# Changing a minibinder against a DUF937 domain-containing protein

A phenylalanine set among leucines and charged side chains marks this mostly helical site on a DUF937 domain-containing protein from Alphaproteobacteria. An 83-residue minibinder meets it with two helices. Every structure and every effect on binding described here is a computer prediction, not a measurement.

Target sequence: MSLLDGLKGALGGLVEQAQAQLLPELLSKALASTSLGSLQGLLEKLQASGLGPQVASWLGSGANQPVTAEQIEAALGDTIIGKIASTFNRSPDEVAGFLAAHLPTLINALSPNGTLQPHA

Starting binder: SEAALQAAKEEVDGQLFAVMLAMDDLRRQRNDLIAQVAEAKRTQPRRTARRLERRLERKLGRKYRRIRRSLFRLKREHARLRQ

The two are predicted to dock like this:
Amino acid sequence: MSLLDGLKGALGGLVEQAQAQLLPELLSKALASTSLGSLQGLLEKLQASGLGPQVASWLGSGANQPVTAEQIEAALGDTIIGKIASTFNRSPDEVAGFLAAHLPTLINALSPNGTLQPHA
Amino acid sequence: SEAALQAAKEEVDGQLFAVMLAMDDLRRQRNDLIAQVAEAKRTQPRRTARRLERRLERKLGRKYRRIRRSLFRLKREHARLRQ
Repeated sequence: MSLLDGLKGALGGLVEQAQAQLLPELLSKALASTSLGSLQGLLEKLQASGLGPQVASWLGSGANQPVTAEQIEAALGDTIIGKIASTFNRSPDEVAGFLAAHLPTLINALSPNGTLQPHA
Repeated sequence: SEAALQAAKEEVDGQLFAVMLAMDDLRRQRNDLIAQVAEAKRTQPRRTARRLERRLERKLGRKYRRIRRSLFRLKREHARLRQ
């Protein structure tokens, strides 16, 4: 067993802790400053932009369908991504990549009954 | 003051997001290093490949511990600012 295998588990635990404890609050706060208003508004925008099957899979109990940073950029547009990026003092590309990597898992965790919990 | 408290909260929130980005970057670096070690095991003497593997594992471990320390510090500050 290599040190790299051990670090996979430790890093996974660290990511899970941060996502469960902090990310919902941070992202909801950033979204409140945008026209989306909330995580629910974000999902509705993604659905309206052609990512409905992906969003449905994240809310459901099966395997999460992936999304790319480019799909996130196309769905949300420069204004919304720019406001999120400004809130975190990060670039739009970093935000799009982060959302693509983490939205499926985050939304699935926040929707244990198939619908997004309010005020997450 | 209230304005100073709010500014501190926003700074810590931004830094927590930055740590989450750094975690993603570390995951990508791990994947790259695994590929480098696999290539070295195919193309280099066994002793050389093992030395490279250990060097890269230590480098990744240092980056992980730095990110973990930053996360713990910022989580403490986040909690402190809401007391």

That phenylalanine, target Phe98, lies against Phe17, Met20 and Leu21 of binder helix 1. Binder helix 2 follows the target from Leu3 to Lys29. Each candidate changes the running best, initially the starting binder, and is compared with it.

## 1. p.Gly14Arg

Q: Gly14 in binder helix 1 only grazes target Phe88. What does p.Gly14Arg do?

A: Computed binding goes up sharply, and this candidate becomes the running best. Arg14 rests against Phe88, while binder Phe72 gains contact with target Leu14. A long side chain probably covers surface that glycine leaves bare, and may also steady the helix.

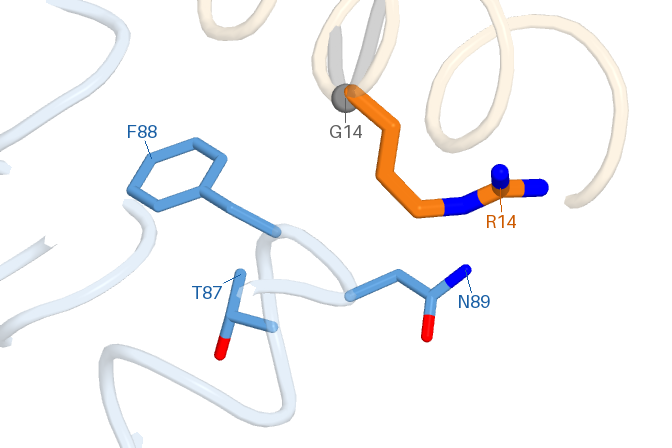
Close-up of p.Gly14Arg, with the old residue in gray, the new side chain in orange, and target Thr87, Phe88 and Asn89 in blue. In every panel, a dashed line is a polar contact in that particular model; a bond that most other predictions lack is treated as absent in the text.

## 2. p.Asp13Ser and p.Glu53Arg

Q: Binder Asp13 touches target Leu26 and forms a salt bridge with Lys29, while binder Glu53, in helix 2, hardly reaches target Ser2. How do p.Asp13Ser and p.Glu53Arg fare together?

A: The pair ranks lower and is dropped. Ser13 only brushes target Leu26, Lys29 and Phe88, and Arg53 stays marginal. The lost salt bridge is a plausible cause, though neither change is tested alone.

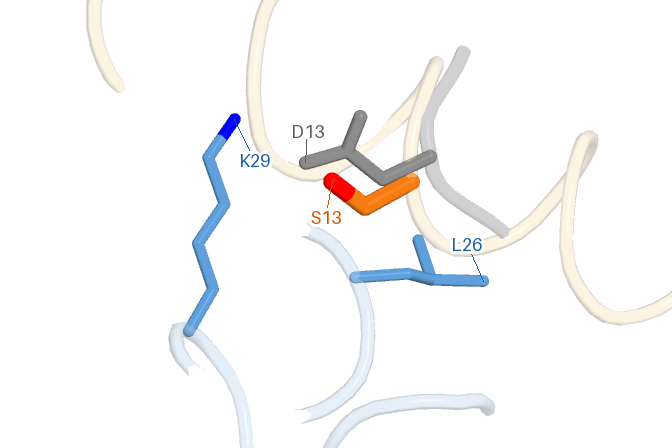
The p.Asp13Ser change beside target Leu26 and Lys29.

## 3. p.Leu60Phe

Q: In binder helix 2, Leu60 lies against target Leu4 and Leu7. What follows from p.Leu60Phe?

A: Predicted affinity holds about level, so Leu60 stays. The ring meets the same leucines, suggesting that either hydrophobic side chain serves here.

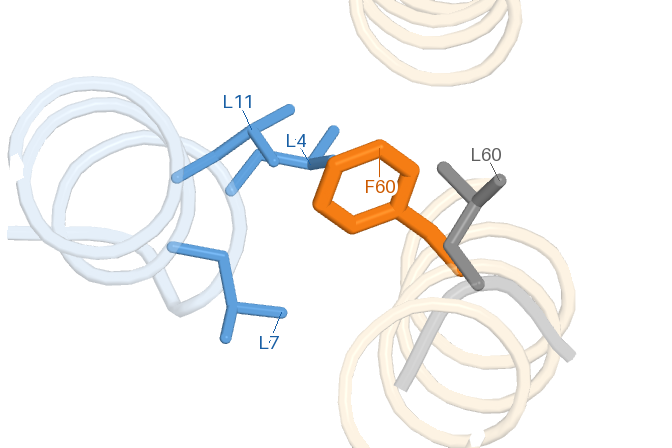
Target Leu4, Leu7 and Leu11 around p.Leu60Phe.

## 4. p.His78Gln

Q: His78, late in binder helix 2, hydrogen-bonds to target Glu25. Where does p.His78Gln rank?

A: It ranks about the same, and His78 remains. Gln78 skims target Leu22 and lacks the Glu25 bond. Binder Phe72 also leaves target Leu14, and binder Lys75 loses its bond to target Gln17. These contacts apparently count for little.

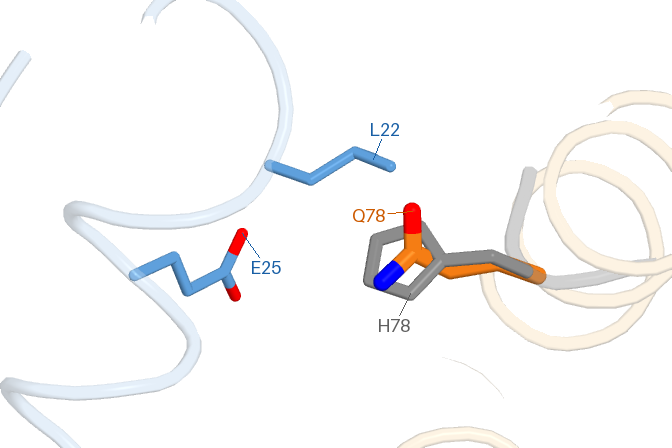
A view of p.His78Gln with target Leu22 and Glu25.

## 5. p.Asp13Glu and p.Arg68Leu

Q: Binder Asp13 engages target Leu26 and Lys29, and Arg68 in binder helix 2 leans on target Leu14. What comes of combining p.Asp13Glu with p.Arg68Leu?

A: Predicted affinity falls, and neither is kept. Glu13 retains the salt bridge, and Leu68 reaches target Leu11, Leu14 and Val15. However, binder Met23 loses target Leu11 and Leu14, while binder Met20 trades target Ala18 for Gln19, Leu22 and Leu26. This rearrangement may be the cost, but it cannot be assigned to either change.

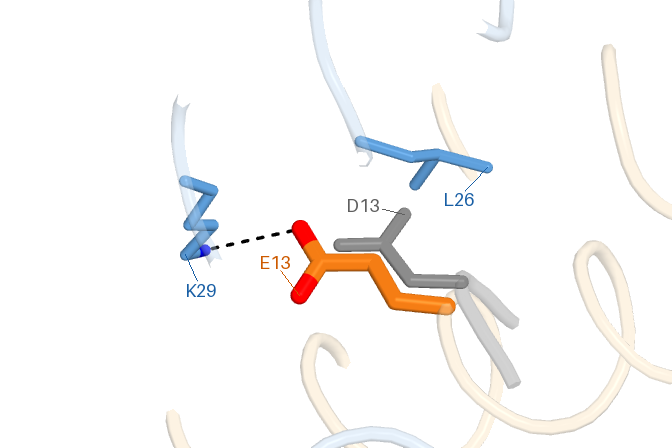
Target Leu26 and Lys29 next to p.Asp13Glu.

## 6. p.Leu71Phe

Q: Leu71 in binder helix 2 contacts target Leu14. How does p.Leu71Phe compare?

A: It is favored by the calculation and carried forward. Phe71 spans target Leu14, Gln17, Ala18 and Leu22. Binder Phe72 and His78 gain target Gln17 and Leu22 respectively, although binder Tyr64 loses Leu14. The broader ring likely fills space along the target helix that leucine leaves open.

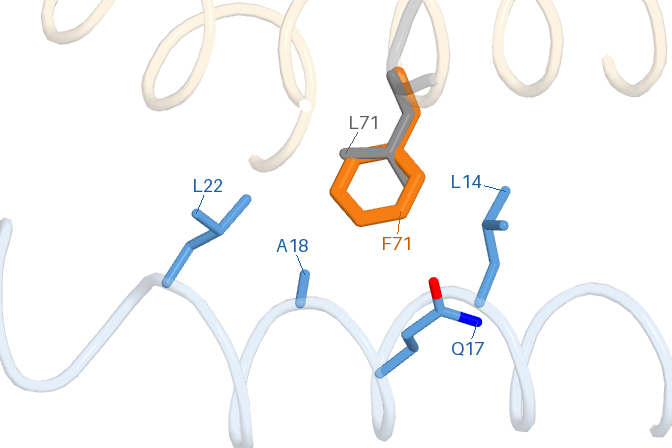
The p.Leu71Phe change among target Leu14, Gln17, Ala18 and Leu22.

## 7. p.Arg82Asn

Q: Near the binder's end, Arg82 forms a salt bridge with target Glu25 but sits close to the positive target Lys29. What does p.Arg82Asn bring?

A: Computed binding hardly moves, and Arg82 stays. Asn82 is almost out of reach of both, so the lost attraction and the relieved repulsion may cancel.

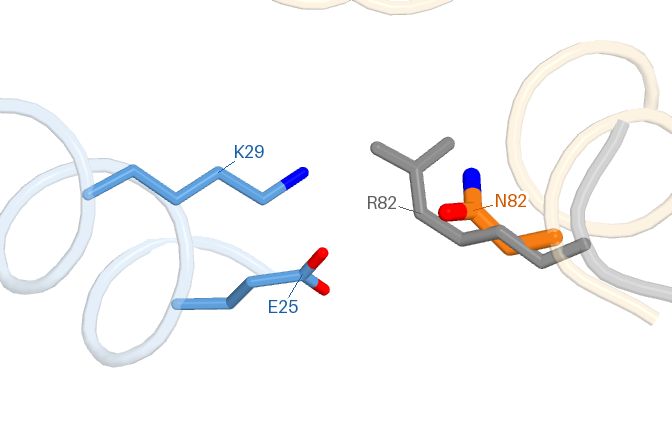
Close-up of p.Arg82Asn with target Glu25 and Lys29.

## 8. p.Arg14Lys

Q: Binder Arg14 rests on target Phe88. What happens with p.Arg14Lys?

A: The two rank about equally, leaving Arg14 in place. Lys14 contacts target Thr87 and Phe88, so a long, positive side chain of either kind seems sufficient.

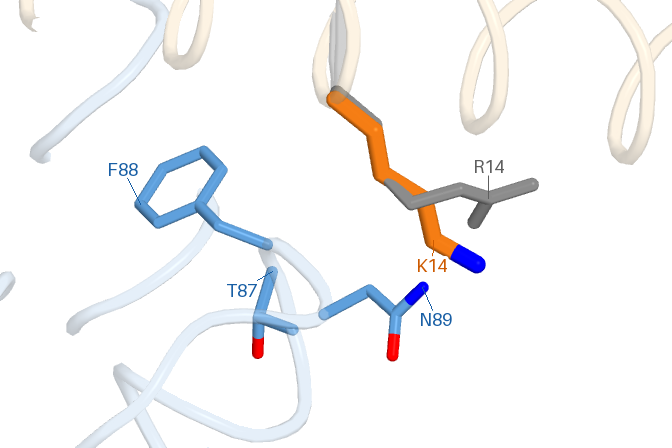
Target Thr87, Phe88 and Asn89 beside p.Arg14Lys.

## 9. p.Phe72His

Q: Phe72 in binder helix 2 touches target Leu14 and Gln17. How does p.Phe72His fare?

A: Predicted affinity is essentially unchanged, and Phe72 is retained. His72 makes only glancing contact with those residues, which suggests that this position contributes little.

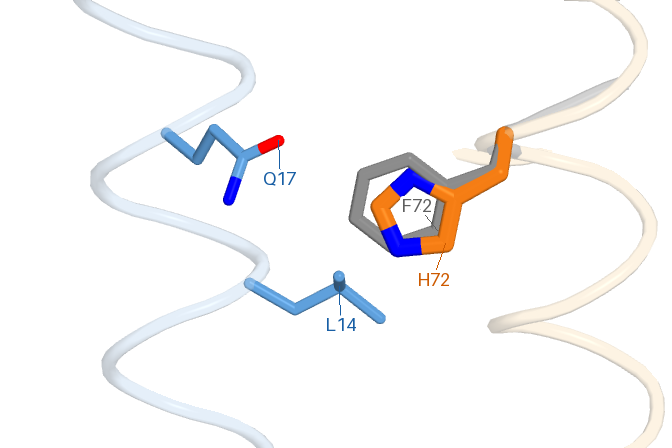
A view of p.Phe72His with target Leu14 and Gln17.

## 10. p.Met20Glu and p.Glu57Val

Q: Binder Met20 sits among target Ala18, Leu23 and Phe98. Glu57 in binder helix 2 touches target Leu3 and Leu4 and hydrogen-bonds to the Leu3 backbone. What do p.Met20Glu and p.Glu57Val do together?

A: Computed binding goes down steeply, and both are discarded. Glu20 keeps only Phe98, while Val57 holds the leucines without the hydrogen bond. Nearby contacts shift too, with binder Arg30 moving from target Leu4 to Leu11. A charge in hydrophobic surroundings is the likeliest problem, though the pairing leaves this unproven.

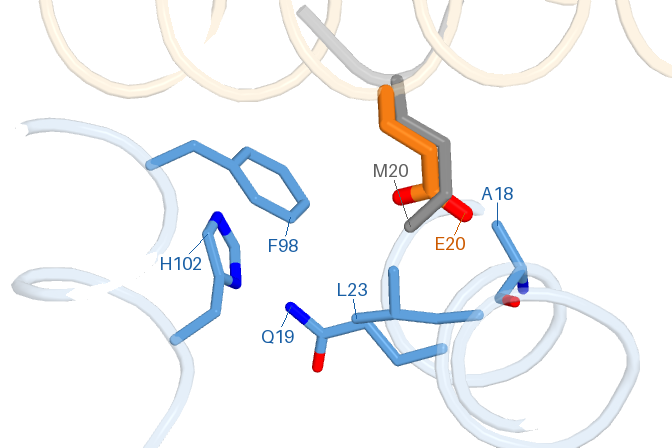
The p.Met20Glu change with target Ala18, Gln19, Leu23, Phe98 and His102.

## 11. p.Arg30Leu and p.Leu33Ala

Q: Arg30 in binder helix 1 touches target Leu4 and Lys8, hydrogen-bonds to the Leu4 backbone and forms a salt bridge with target Asp5. Binder Leu33 has no lasting target contact. Where does a candidate with p.Arg30Leu and p.Leu33Ala rank?

A: It ranks higher and becomes the running best. Leu30 lies against target Leu7 and Lys8, and Ala33 meets Leu4. Binder Asn31 gains a hydrogen bond to Lys8, while binder Leu60 loses Leu7. Smaller nonpolar side chains may fit closely enough to outweigh the lost polar bonds, but the credit belongs to the pair.

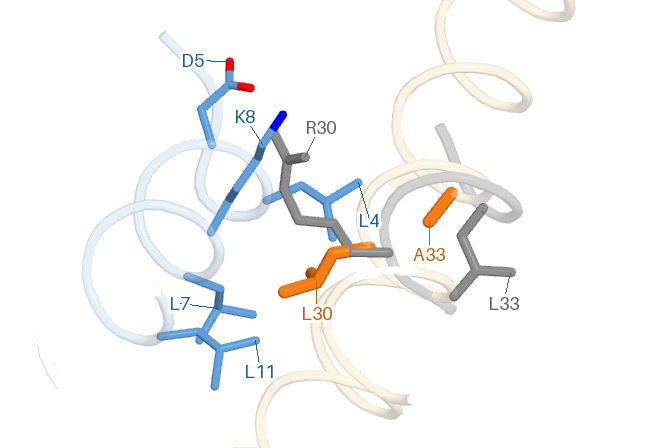
Target Leu4, Asp5, Leu7, Lys8 and Leu11 around p.Arg30Leu and p.Leu33Ala.

## 12. p.Leu21Tyr

Q: Binder Leu21 nestles against target Arg90, Glu94 and Phe98. What follows from p.Leu21Tyr?

A: This candidate is disfavored by the calculation and set aside. Tyr21 keeps only Glu94, although binder Arg27 gains target Val15. The larger, rigid ring probably cannot settle where leucine does.

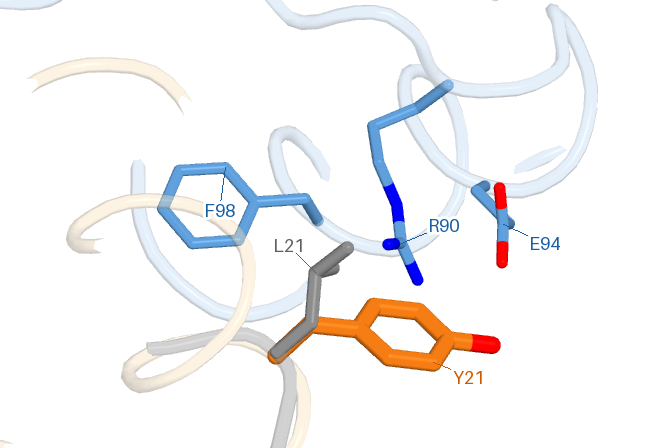
Close-up of p.Leu21Tyr with target Arg90, Glu94 and Phe98.

## 13. p.Asn31Arg

Q: Asn31 in binder helix 1 hydrogen-bonds to target Lys8. How does p.Asn31Arg compare?

A: The ranking scarcely shifts, so Asn31 remains. Arg31 finds no stable partner, binder Ile34 picks up Lys8, and binder Ala33 leaves target Leu4. The hydrogen bond appears dispensable, or else compensated.

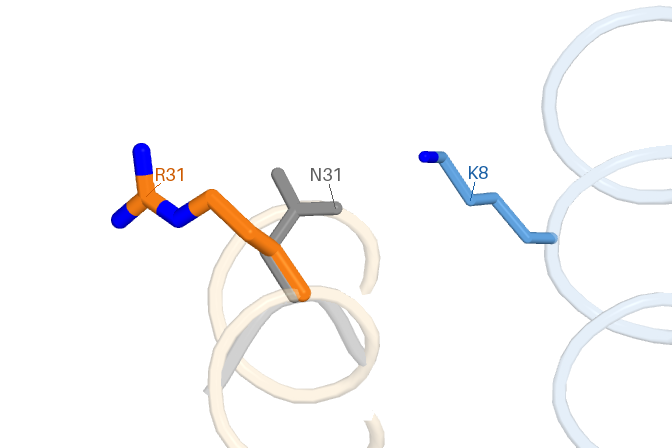
Target Lys8 beside p.Asn31Arg.

## 14. p.Lys75Arg

Q: Lys75 in binder helix 2 hydrogen-bonds to target Gln17 and Gln21. What does p.Lys75Arg do?

A: Computed binding stays about where it is, and Lys75 is kept. Arg75 preserves those bonds and adds contact with target Leu22. Either long hydrogen-bond donor seems to suit the glutamines.

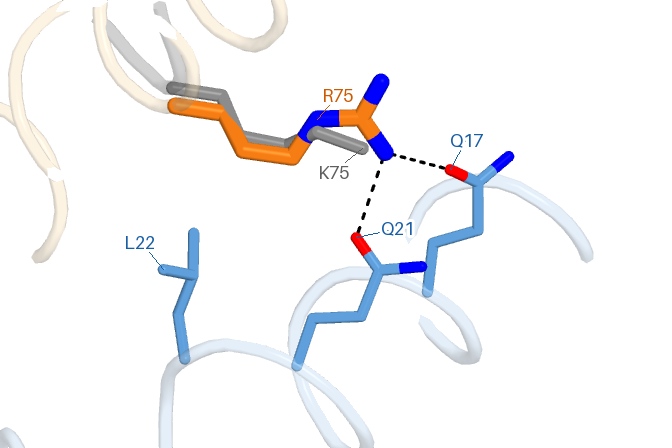
A view of p.Lys75Arg with target Gln17, Gln21 and Leu22.

## 15. p.Phe17Met

Q: Binder Phe17 presses against target Phe88, Arg90 and Phe98. What comes of p.Phe17Met?

A: It roughly ties with the running best, which keeps Phe17. Met17 loses Arg90 but still meets both phenylalanines, so hydrophobic contact may matter more here than an aromatic ring.

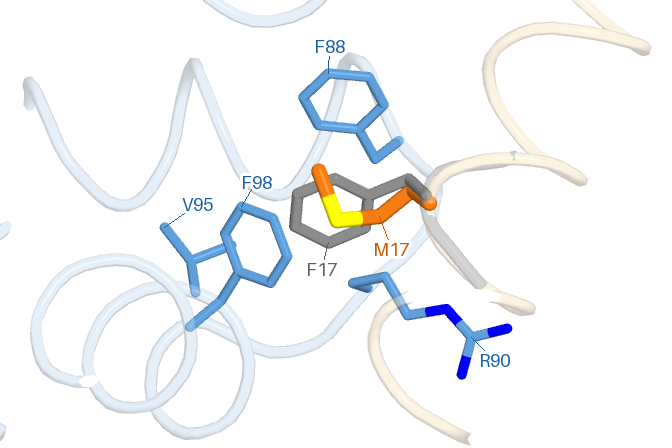
The p.Phe17Met change among target Phe88, Arg90, Val95 and Phe98.

## 16. p.Leu21Pro

Q: Leu21, within binder helix 1, contacts target Arg90, Glu94 and Phe98. How does p.Leu21Pro fare?

A: Predicted affinity falls a long way, and Leu21 stays. Pro21 touches only Phe98. Binder Met20 gains target Gln19, but binder Lys75 and His78 lose target Gln17 and Leu22 respectively. Proline covers less surface and lacks a backbone hydrogen-bond donor, so it probably distorts the helix as well.

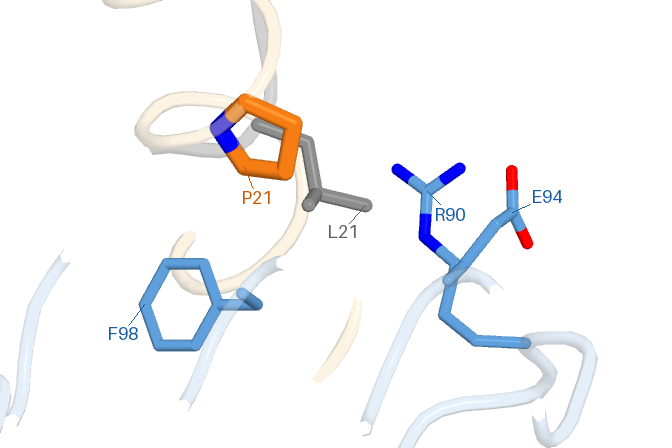
Target Arg90, Glu94 and Phe98 around p.Leu21Pro.

## What this target wants

The overall best is candidate 11, which carries p.Gly14Arg, p.Arg30Leu, p.Leu33Ala and p.Leu71Phe. It ranks far higher than the starting binder, and its interface is predicted with confidence.

Final binder: SEAALQAAKEEVDRQLFAVMLAMDDLRRQLNDAIAQVAEAKRTQPRRTARRLERRLERKLGRKYRRIRRSFFRLKREHARLRQ

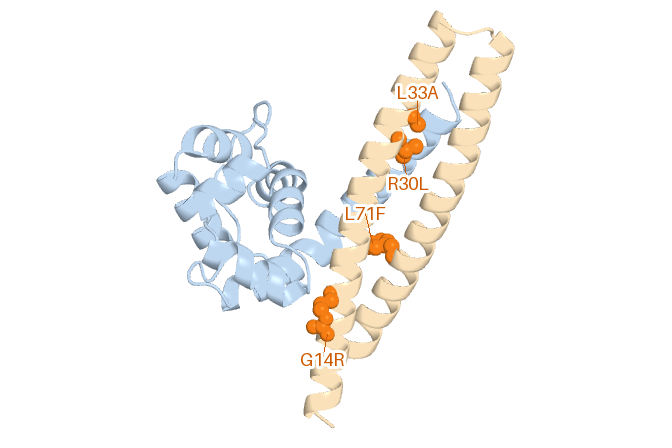
The whole final complex, with the target in pale blue, the binder in pale orange and side chains that differ from the start as orange spheres.

The predictions favor a hydrophobic face on binder helix 1 against target Phe98 and its neighbors: phenylalanine or methionine at position 17, methionine at 20 and leucine at 21. Beside these, they favor arginine or lysine at 14 to cover target Phe88. Farther along, binder Leu30 and Ala33 are favored as a pair against target Leu4, Leu7 and Lys8.

On binder helix 2, the clearest preference is phenylalanine at 71, lying along the target helix from Leu14 to Leu22. Binder positions 31, 60, 72, 75, 78 and 82 each tolerate the one alternative tried, so a contact gained or lost need not move predicted affinity.

The calculation argues against glycine at binder position 14 and against tyrosine or, especially, proline at 21. Keeping binder Asp13 opposite target Lys29 and keeping charge out of position 20 also look prudent, though that evidence comes only from paired changes.